Client: The target is an acylphosphatase from Pentapetalae, and the binder is an antibody Fv, numbered sequentially along each chain.

Target: MSDLNSTSNLKTVRAVIKGRVQGVFYRDWTVENAKELGLKGWVRNRRDGSVEALFSGSLEKVQEMEQRCRRGPPSAIVTGLDVVPCDDDPGSGFERKQTA

Starting design: VH: QVHLQQSGAELMKPGASVKISCKATGYDFDEEFTEWVKQRPGHGLEWLGEINPANGITHYNEKFKGKATFTTDTSSNTAYMQLSSLTSEDSAVYYCSREFGYGGMDYWGQGTSVTVSS VL: DIVMTQATPSIPVTPGESVSISCRSNKSLLSSNGSSHLYWFLQRPGQSPRLLIFRASKRASGVPDRFSGSGSGTAFTLRISRVEAADVGIYFCLQALISPFTFGAGTKLELK

Computed backbone of the complex, before any changes:
């Protein structure tokens, strides 16, 4: 059962993925995995070299996406993953966004 | 239209250094890695590495680390590659291309010929 | 480094013929989402390489549907139906899964 303090049992989180995560197809990998899990949100590169994402969906699917992000695509080396709750509008799909 | 314009051919002596430019138009230069590729007759195509113009992060093919150095000038949307300590093995055509994303390397520069002779 | 092998260096063809070009890797190019990071390029005489196929089977923009890619994992095929004179040149495969990204040696398609 989803968390009862969540509206419609949806969970939205913002994730920051650190490591060698740019130039390894992390963004496209994230889009494909998030769509597979039925998540809404976005992913982008950060100028500091990290990847940032918003994931919104069921608690189970958000947690699965977080676990996938710890591994990343084959060429990625993930050294950190920071996840915080977020109220941002996830939009209607899952997309890449401009570097921030 | 996406376009990558490279600098002209170079005739160089052994031991010299050369800097090749690659000017990007028609896309957001900061959003895509710029790739560098070497082509010699009989050796095919070799990936040299890439640079992210937004932050300067580079990834080099270890074979070419120390030989090639990548930089960018985001104010002019131009990527550069410097080749140092030139030898006859550096004689090749060098290409720039935009990012190997899932739609990967869809636009290439016209190539820059470097000839190293004594 | 992942070794990409194109076993056939040259294939003579007659216009209108169909042809298949093979590419093999010594390690799987399959990512966790089922996509293979294999790319096909054509380099016509005197020109830069042109992307034809990305992720093994997807045609790049502006590439006619007579070009098709197939295969997964370690074995891949580019098929060209109804070959035209403009299709002559060297076809390269590229893996872009694991750095350093590596090309096959090329397969030259030439008219008989």

How does the design sit?

Consultant: Every structure and binding effect here is predicted by computation, not measured. Heavy F33, N52, N55 and H59 gather around the target's Q22–G23 loop, with heavy A54 and N55 reaching R47. Heavy D28 and E31 meet the target's tail at Q98 and T99.

Target F25 lies against heavy Y102 and light H37, A96 and F101. On the adjoining target helix, R27 forms a salt bridge with heavy E99, and E32 forms one with light R55. Light L97 rests on the target's P74–S75 loop.

Client: What does heavy F33L do?

Consultant: Predicted binding is sharply reduced. The phenylalanine in CDR-H1 lies against target Q22 and G23, and with leucine there is no reliable pose. Greasiness alone is apparently not enough here.

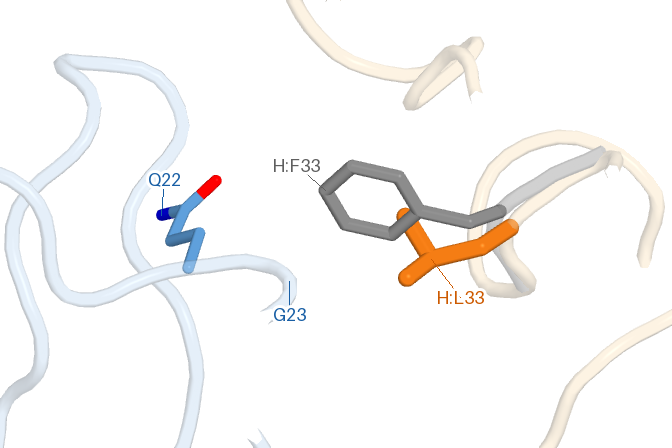
Heavy F33L is laid onto the earlier pose beside target Q22 and G23, with the old side chain gray, the new one orange and target residues blue. These views use one predicted model apiece and draw its polar contacts as dashes; the text follows the consensus of the predictions, so the two can differ.

Client: And light F101V?

Consultant: This candidate scores level with the template, our running best, which stays. Valine loses the CDR-L3 ring's contact with target F25. Meanwhile heavy E99 gives up target R27 and settles against F25, and heavy E32 pairs with target R96. Either the ring contributes little or those changes compensate.

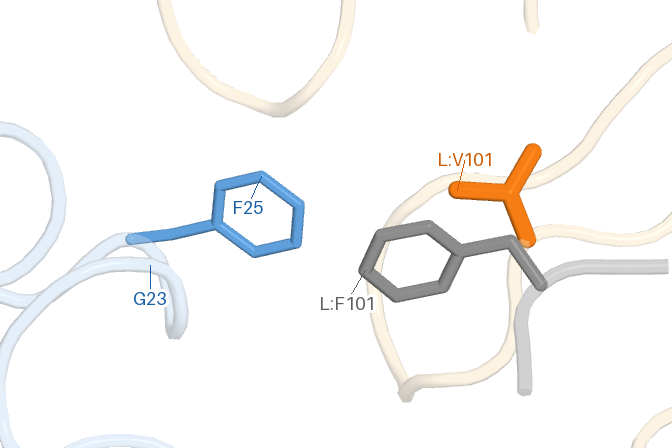
Light F101V is shown with target G23 and F25.

Client: What about heavy D30Y?

Consultant: Predicted binding is essentially unchanged. The CDR-H1 aspartate only grazes target R47, whereas tyrosine hydrogen-bonds to it. However, the bonds from heavy D28 to target Q98 and from the heavy A54 backbone to R47 disappear, so gain and loss may cancel.

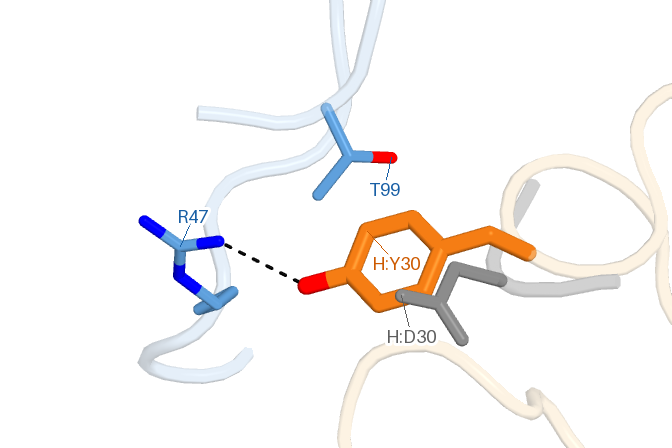
Heavy D30Y appears beside target R47 and T99.

Client: How does heavy N55E fare?

Consultant: It scores far below the template. This CDR-H2 asparagine hydrogen-bonds to target Q22 and leans on R47. An acid near arginine sounds attractive, but no dependable pose emerges. Glutamate is longer and lacks the amide's hydrogen-bond donor, and either difference could matter.

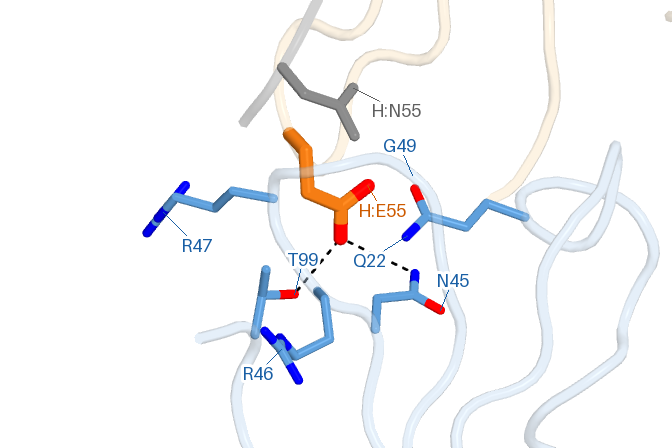
Heavy N55E is shown among target Q22, N45, R46, R47, G49 and T99.

Client: What happens with light S35K?

Consultant: Predicted binding is greatly improved, and this becomes the template. The CDR-L1 serine just brushes target E32, and lysine makes no lasting contact. Elsewhere, the heavy E31 backbone bonds to target R27, heavy E32 pairs with R96, and heavy E99 trades R27 for F25. Heavy D28 lets go of target Q98.

Some of those shifts also come with light F101V, to no benefit, so the contacts leave the gain unexplained. One possibility is longer-range attraction between lysine and the acidic face of the target helix.

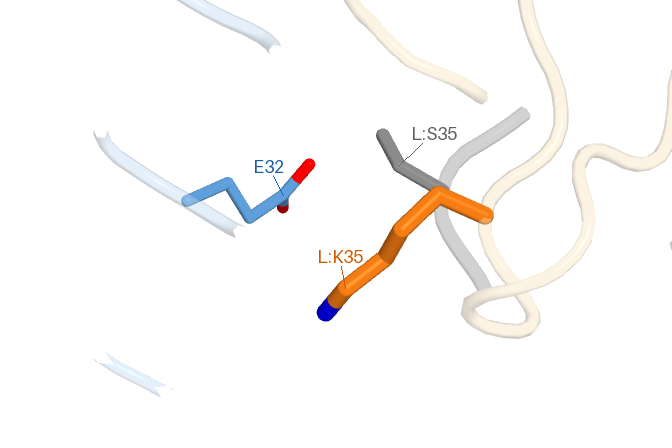
Light S35K is shown near target E32.

Client: With that lysine in place, what about heavy E31Y?

Consultant: The candidate scores below the template. The CDR-H1 glutamate lies against target Q98 and T99, hydrogen-bonding to both the side chain and backbone of T99. Tyrosine keeps the Q98 contact and the backbone bond to R27, and it adds a bond to R96, but it loses T99. That hold on the tail seems worth more than its replacement.

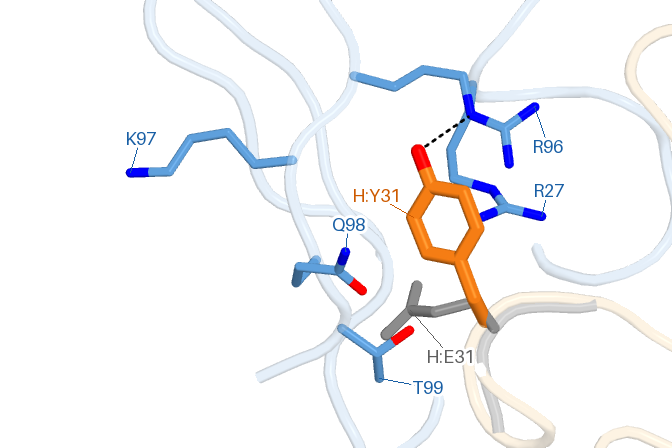
Heavy E31Y appears with target R27, R96, K97, Q98 and T99.

Client: And heavy F33L on this template?

Consultant: Again, predicted binding is heavily reduced. Removing the ring from target Q22 and G23 in favor of leucine leaves the placement uncertain, and light K35 does not rescue it.

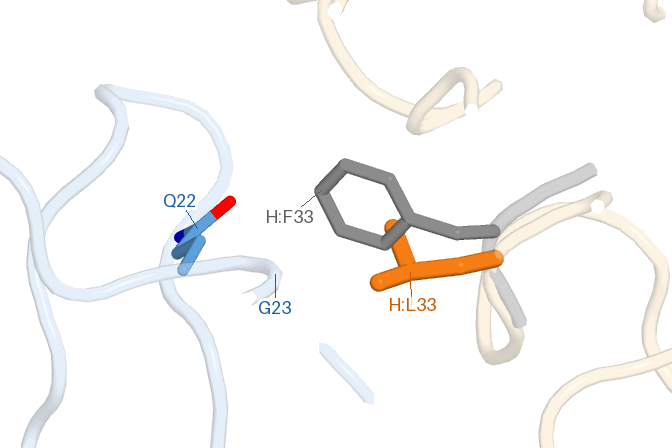
Heavy F33L is shown beside target Q22 and G23.

Client: What does heavy A54V do?

Consultant: It scores below the template. This CDR-H2 position bonds to target R47 through its backbone, and valine preserves that. The lost bond is a distant one, between the light S99 backbone and target S75. Extra bulk might nudge the whole Fv, though the local contacts show no clear cause.

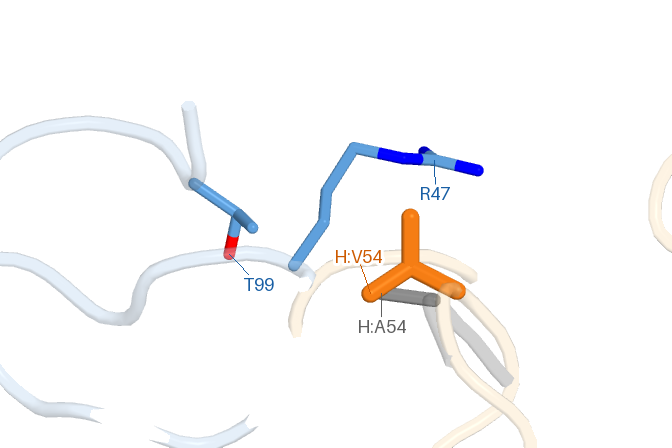
Heavy A54V appears next to target R47 and T99.

Client: How about heavy F33T?

Consultant: Predicted binding is much reduced. Threonine puts a small, branched, polar group where the ring meets target Q22 and G23, and no trustworthy pose results. A hydroxyl seems to serve no better than leucine's hydrocarbon.

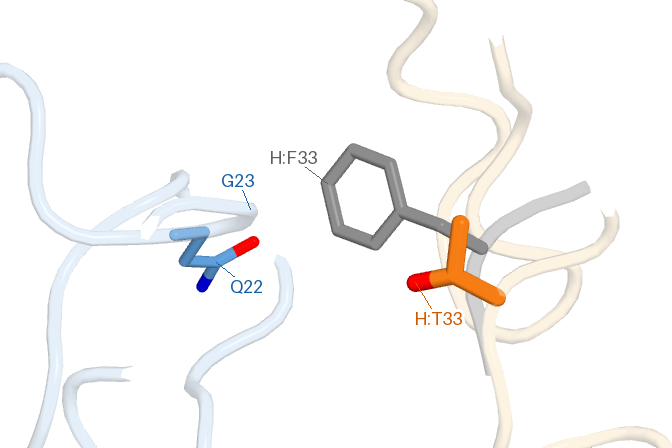
Heavy F33T is shown with target Q22 and G23.

Client: What comes of reversing a charge with heavy E99R?

Consultant: The candidate scores about even with the template. In the template, this CDR-H3 glutamate rests on target F25 and no longer pairs with R27. Arginine keeps the F25 contact and adds a bond to the target's G23 backbone, while light S99 loses its bond to S75. Contact with F25 may matter more here than the sign of the charge.

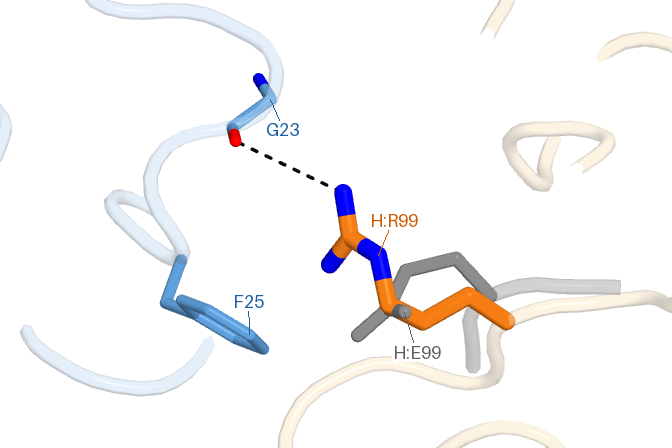
Heavy E99R appears beside target G23 and F25.

Client: And heavy N55H?

Consultant: It falls far below the template in predicted binding. Asparagine here bonds to both target Q22 and the backbone of R47, while lying against R47. Histidine can also donate and accept hydrogen bonds, yet it yields no convincing pose. Its ring probably cannot reproduce the amide's geometry.

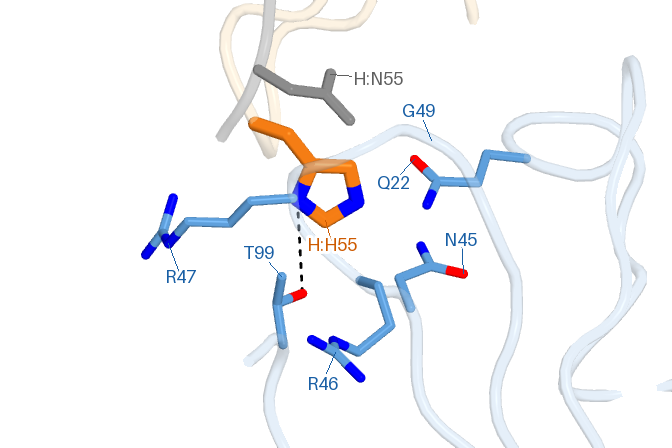
Heavy N55H is shown among target Q22, N45, R46, R47, G49 and T99.

Client: What about heavy F33I?

Consultant: Predicted binding is steeply reduced, and the pose becomes unreliable. Isoleucine, like leucine and threonine, apparently cannot stand in for the flat ring against target Q22 and G23.

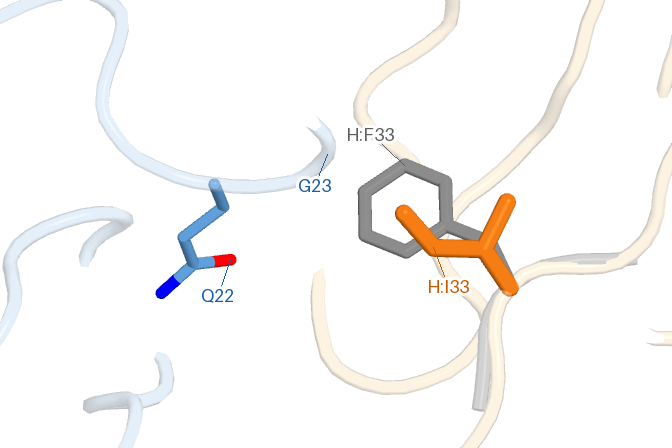
Heavy F33I is laid onto the earlier pose beside target Q22 and G23.

Client: How does heavy N55A do?

Consultant: This swap scores far below the template. Alanine removes the amide linking target Q22 and R47, and the Fv finds no secure placement. Since a smaller residue fares as poorly as the larger ones, crowding cannot be the whole explanation. The asparagine's particular bonds are likely needed.

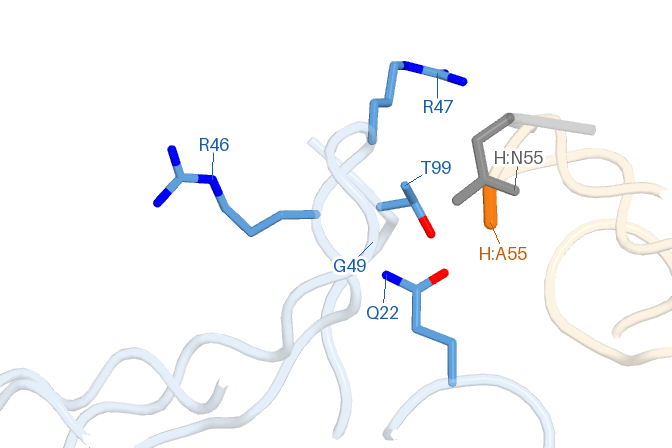
Heavy N55A appears with target Q22, R46, R47, G49 and T99.

Client: What does heavy G101S bring?

Consultant: Predicted binding is reduced. The CDR-H3 glycine makes only glancing contact with target F25, D28 and R96. Serine adds a hydrogen bond to target D28, and light S32 bonds to target W29, but neighboring heavy Y102 comes off W29. Glycine may give the loop the room or flexibility to seat that tyrosine, which could outweigh the new bonds.

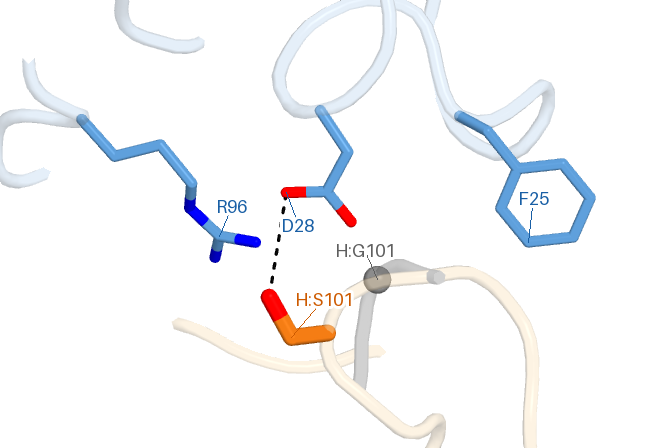
Heavy G101S is shown with target F25, D28 and R96.

Client: And heavy N52Q?

Consultant: The candidate scores far below the template. This CDR-H2 asparagine hydrogen-bonds to target Q22. Glutamine offers the same amide one carbon farther out, yet gives no reliable pose, suggesting that reach is critical.

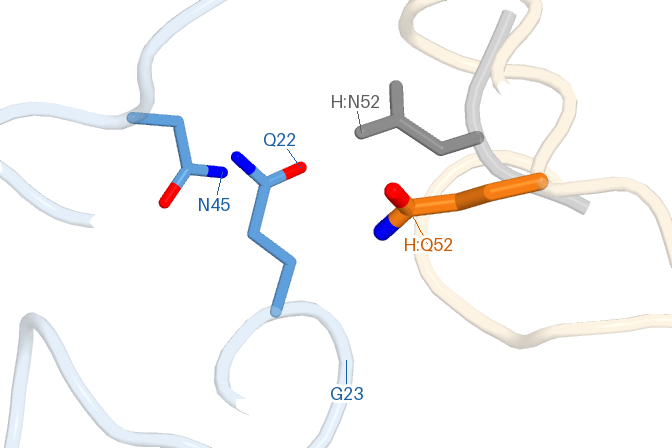
Heavy N52Q appears beside target Q22, G23 and N45.

Client: What happens with heavy F33D?

Consultant: Predicted binding is improved, and this becomes the template, keeping light K35. Where phenylalanine lies against target Q22 and G23, aspartate only skims G23. So the ring is dispensable after all, although leucine, isoleucine and threonine cannot replace it. A short acid may suit the arginine-rich surroundings, including target R27, but it forms no salt bridge itself and the contacts do not account for the gain.

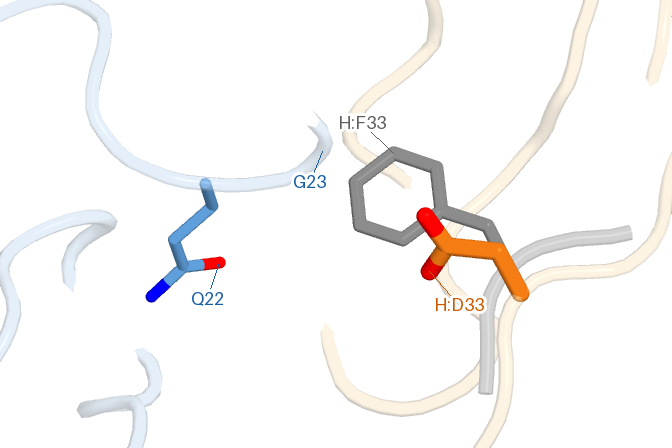
Heavy F33D is shown with target Q22 and G23.

Client: From there, what about heavy Y102L?

Consultant: It scores far below the template. The CDR-H3 tyrosine spreads across target F25, D28, W29 and E32, and its backbone bonds to D28. Leucine touches only target D28. The pose shifts, heavy N55 loses its bond to the target's R47 backbone, and light I98 leaves P74. The broad aromatic side chain appears to steady the whole interface.

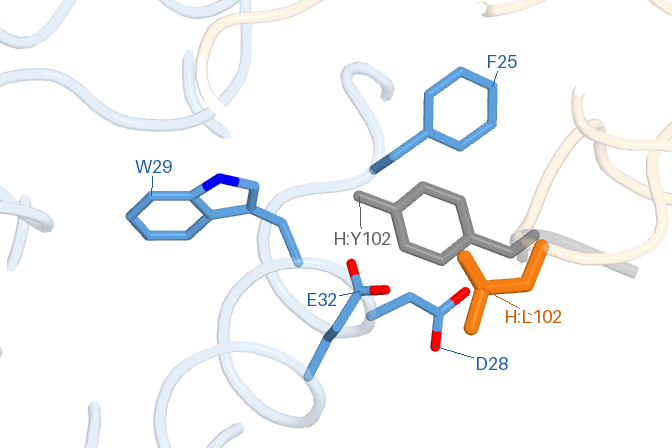
Heavy Y102L appears against target F25, D28, W29 and E32.

Client: And light S31D?

Consultant: Predicted binding is about the same, so the template stays. The CDR-L1 serine has no consistent target contact, while aspartate brings a negative charge near target E32. Any repulsion seems too weak to tell, and nothing is gained.

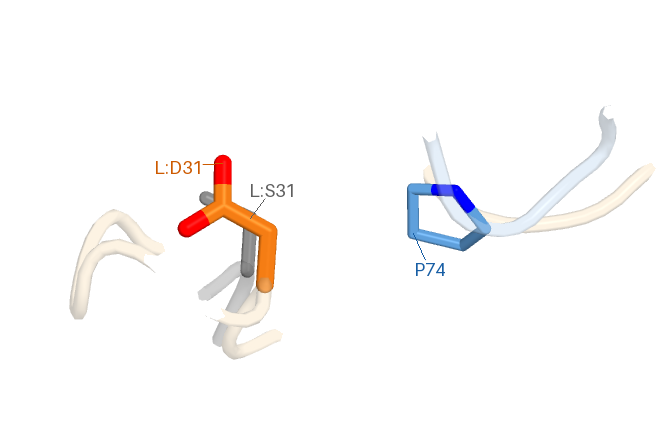
Light S31D is shown with target P74.

Client: Which design comes out best overall?

Consultant: The one carrying light S35K + heavy F33D. It scores far above the starting design, with a confidently predicted interface.

Final design: VH: QVHLQQSGAELMKPGASVKISCKATGYDFDEEDTEWVKQRPGHGLEWLGEINPANGITHYNEKFKGKATFTTDTSSNTAYMQLSSLTSEDSAVYYCSREFGYGGMDYWGQGTSVTVSS VL: DIVMTQATPSIPVTPGESVSISCRSNKSLLSSNGKSHLYWFLQRPGQSPRLLIFRASKRASGVPDRFSGSGSGTAFTLRISRVEAADVGIYFCLQALISPFTFGAGTKLELK

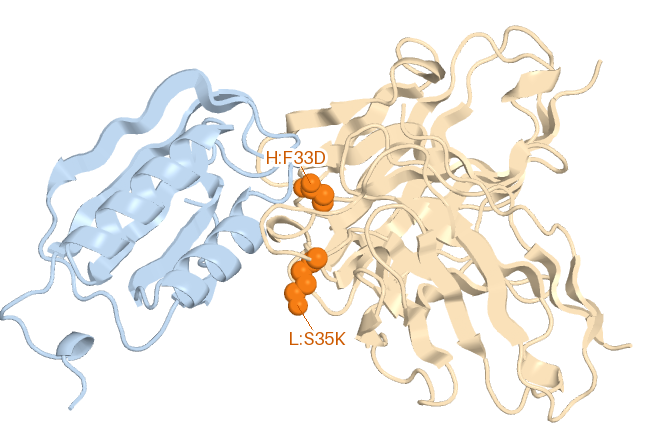
The whole final complex is shown with the target pale blue, the binder pale orange and the side chains that differ from the start as orange spheres.

Client: What does this target want from a binder?

Consultant: The predictions favor short amides, heavy N52 and N55, at target Q22, with N55 also holding R47. They favor a broad aromatic, heavy Y102, across target F25 and the helix, and glutamate at heavy 31 to grip T99 and pair with R27. Aspartate at heavy 33 and lysine at light 35 both help with little direct contact, possibly through charge.

Heavy H59 at target R20, heavy E32 at R96, light N33 and R55 at target E32, and light L97 and I98 at P74 complete the modelled interface, though no swap tests them. Heavy 30 and 99 and light 31 and 101 tolerate the swaps tried, without gain.

The predictions argue against altering either heavy asparagine at target Q22, enlarging heavy A54 or G101, putting leucine, isoleucine or threonine at heavy 33, or giving up the reach of heavy Y102 or the hold of heavy E31 on the target's tail.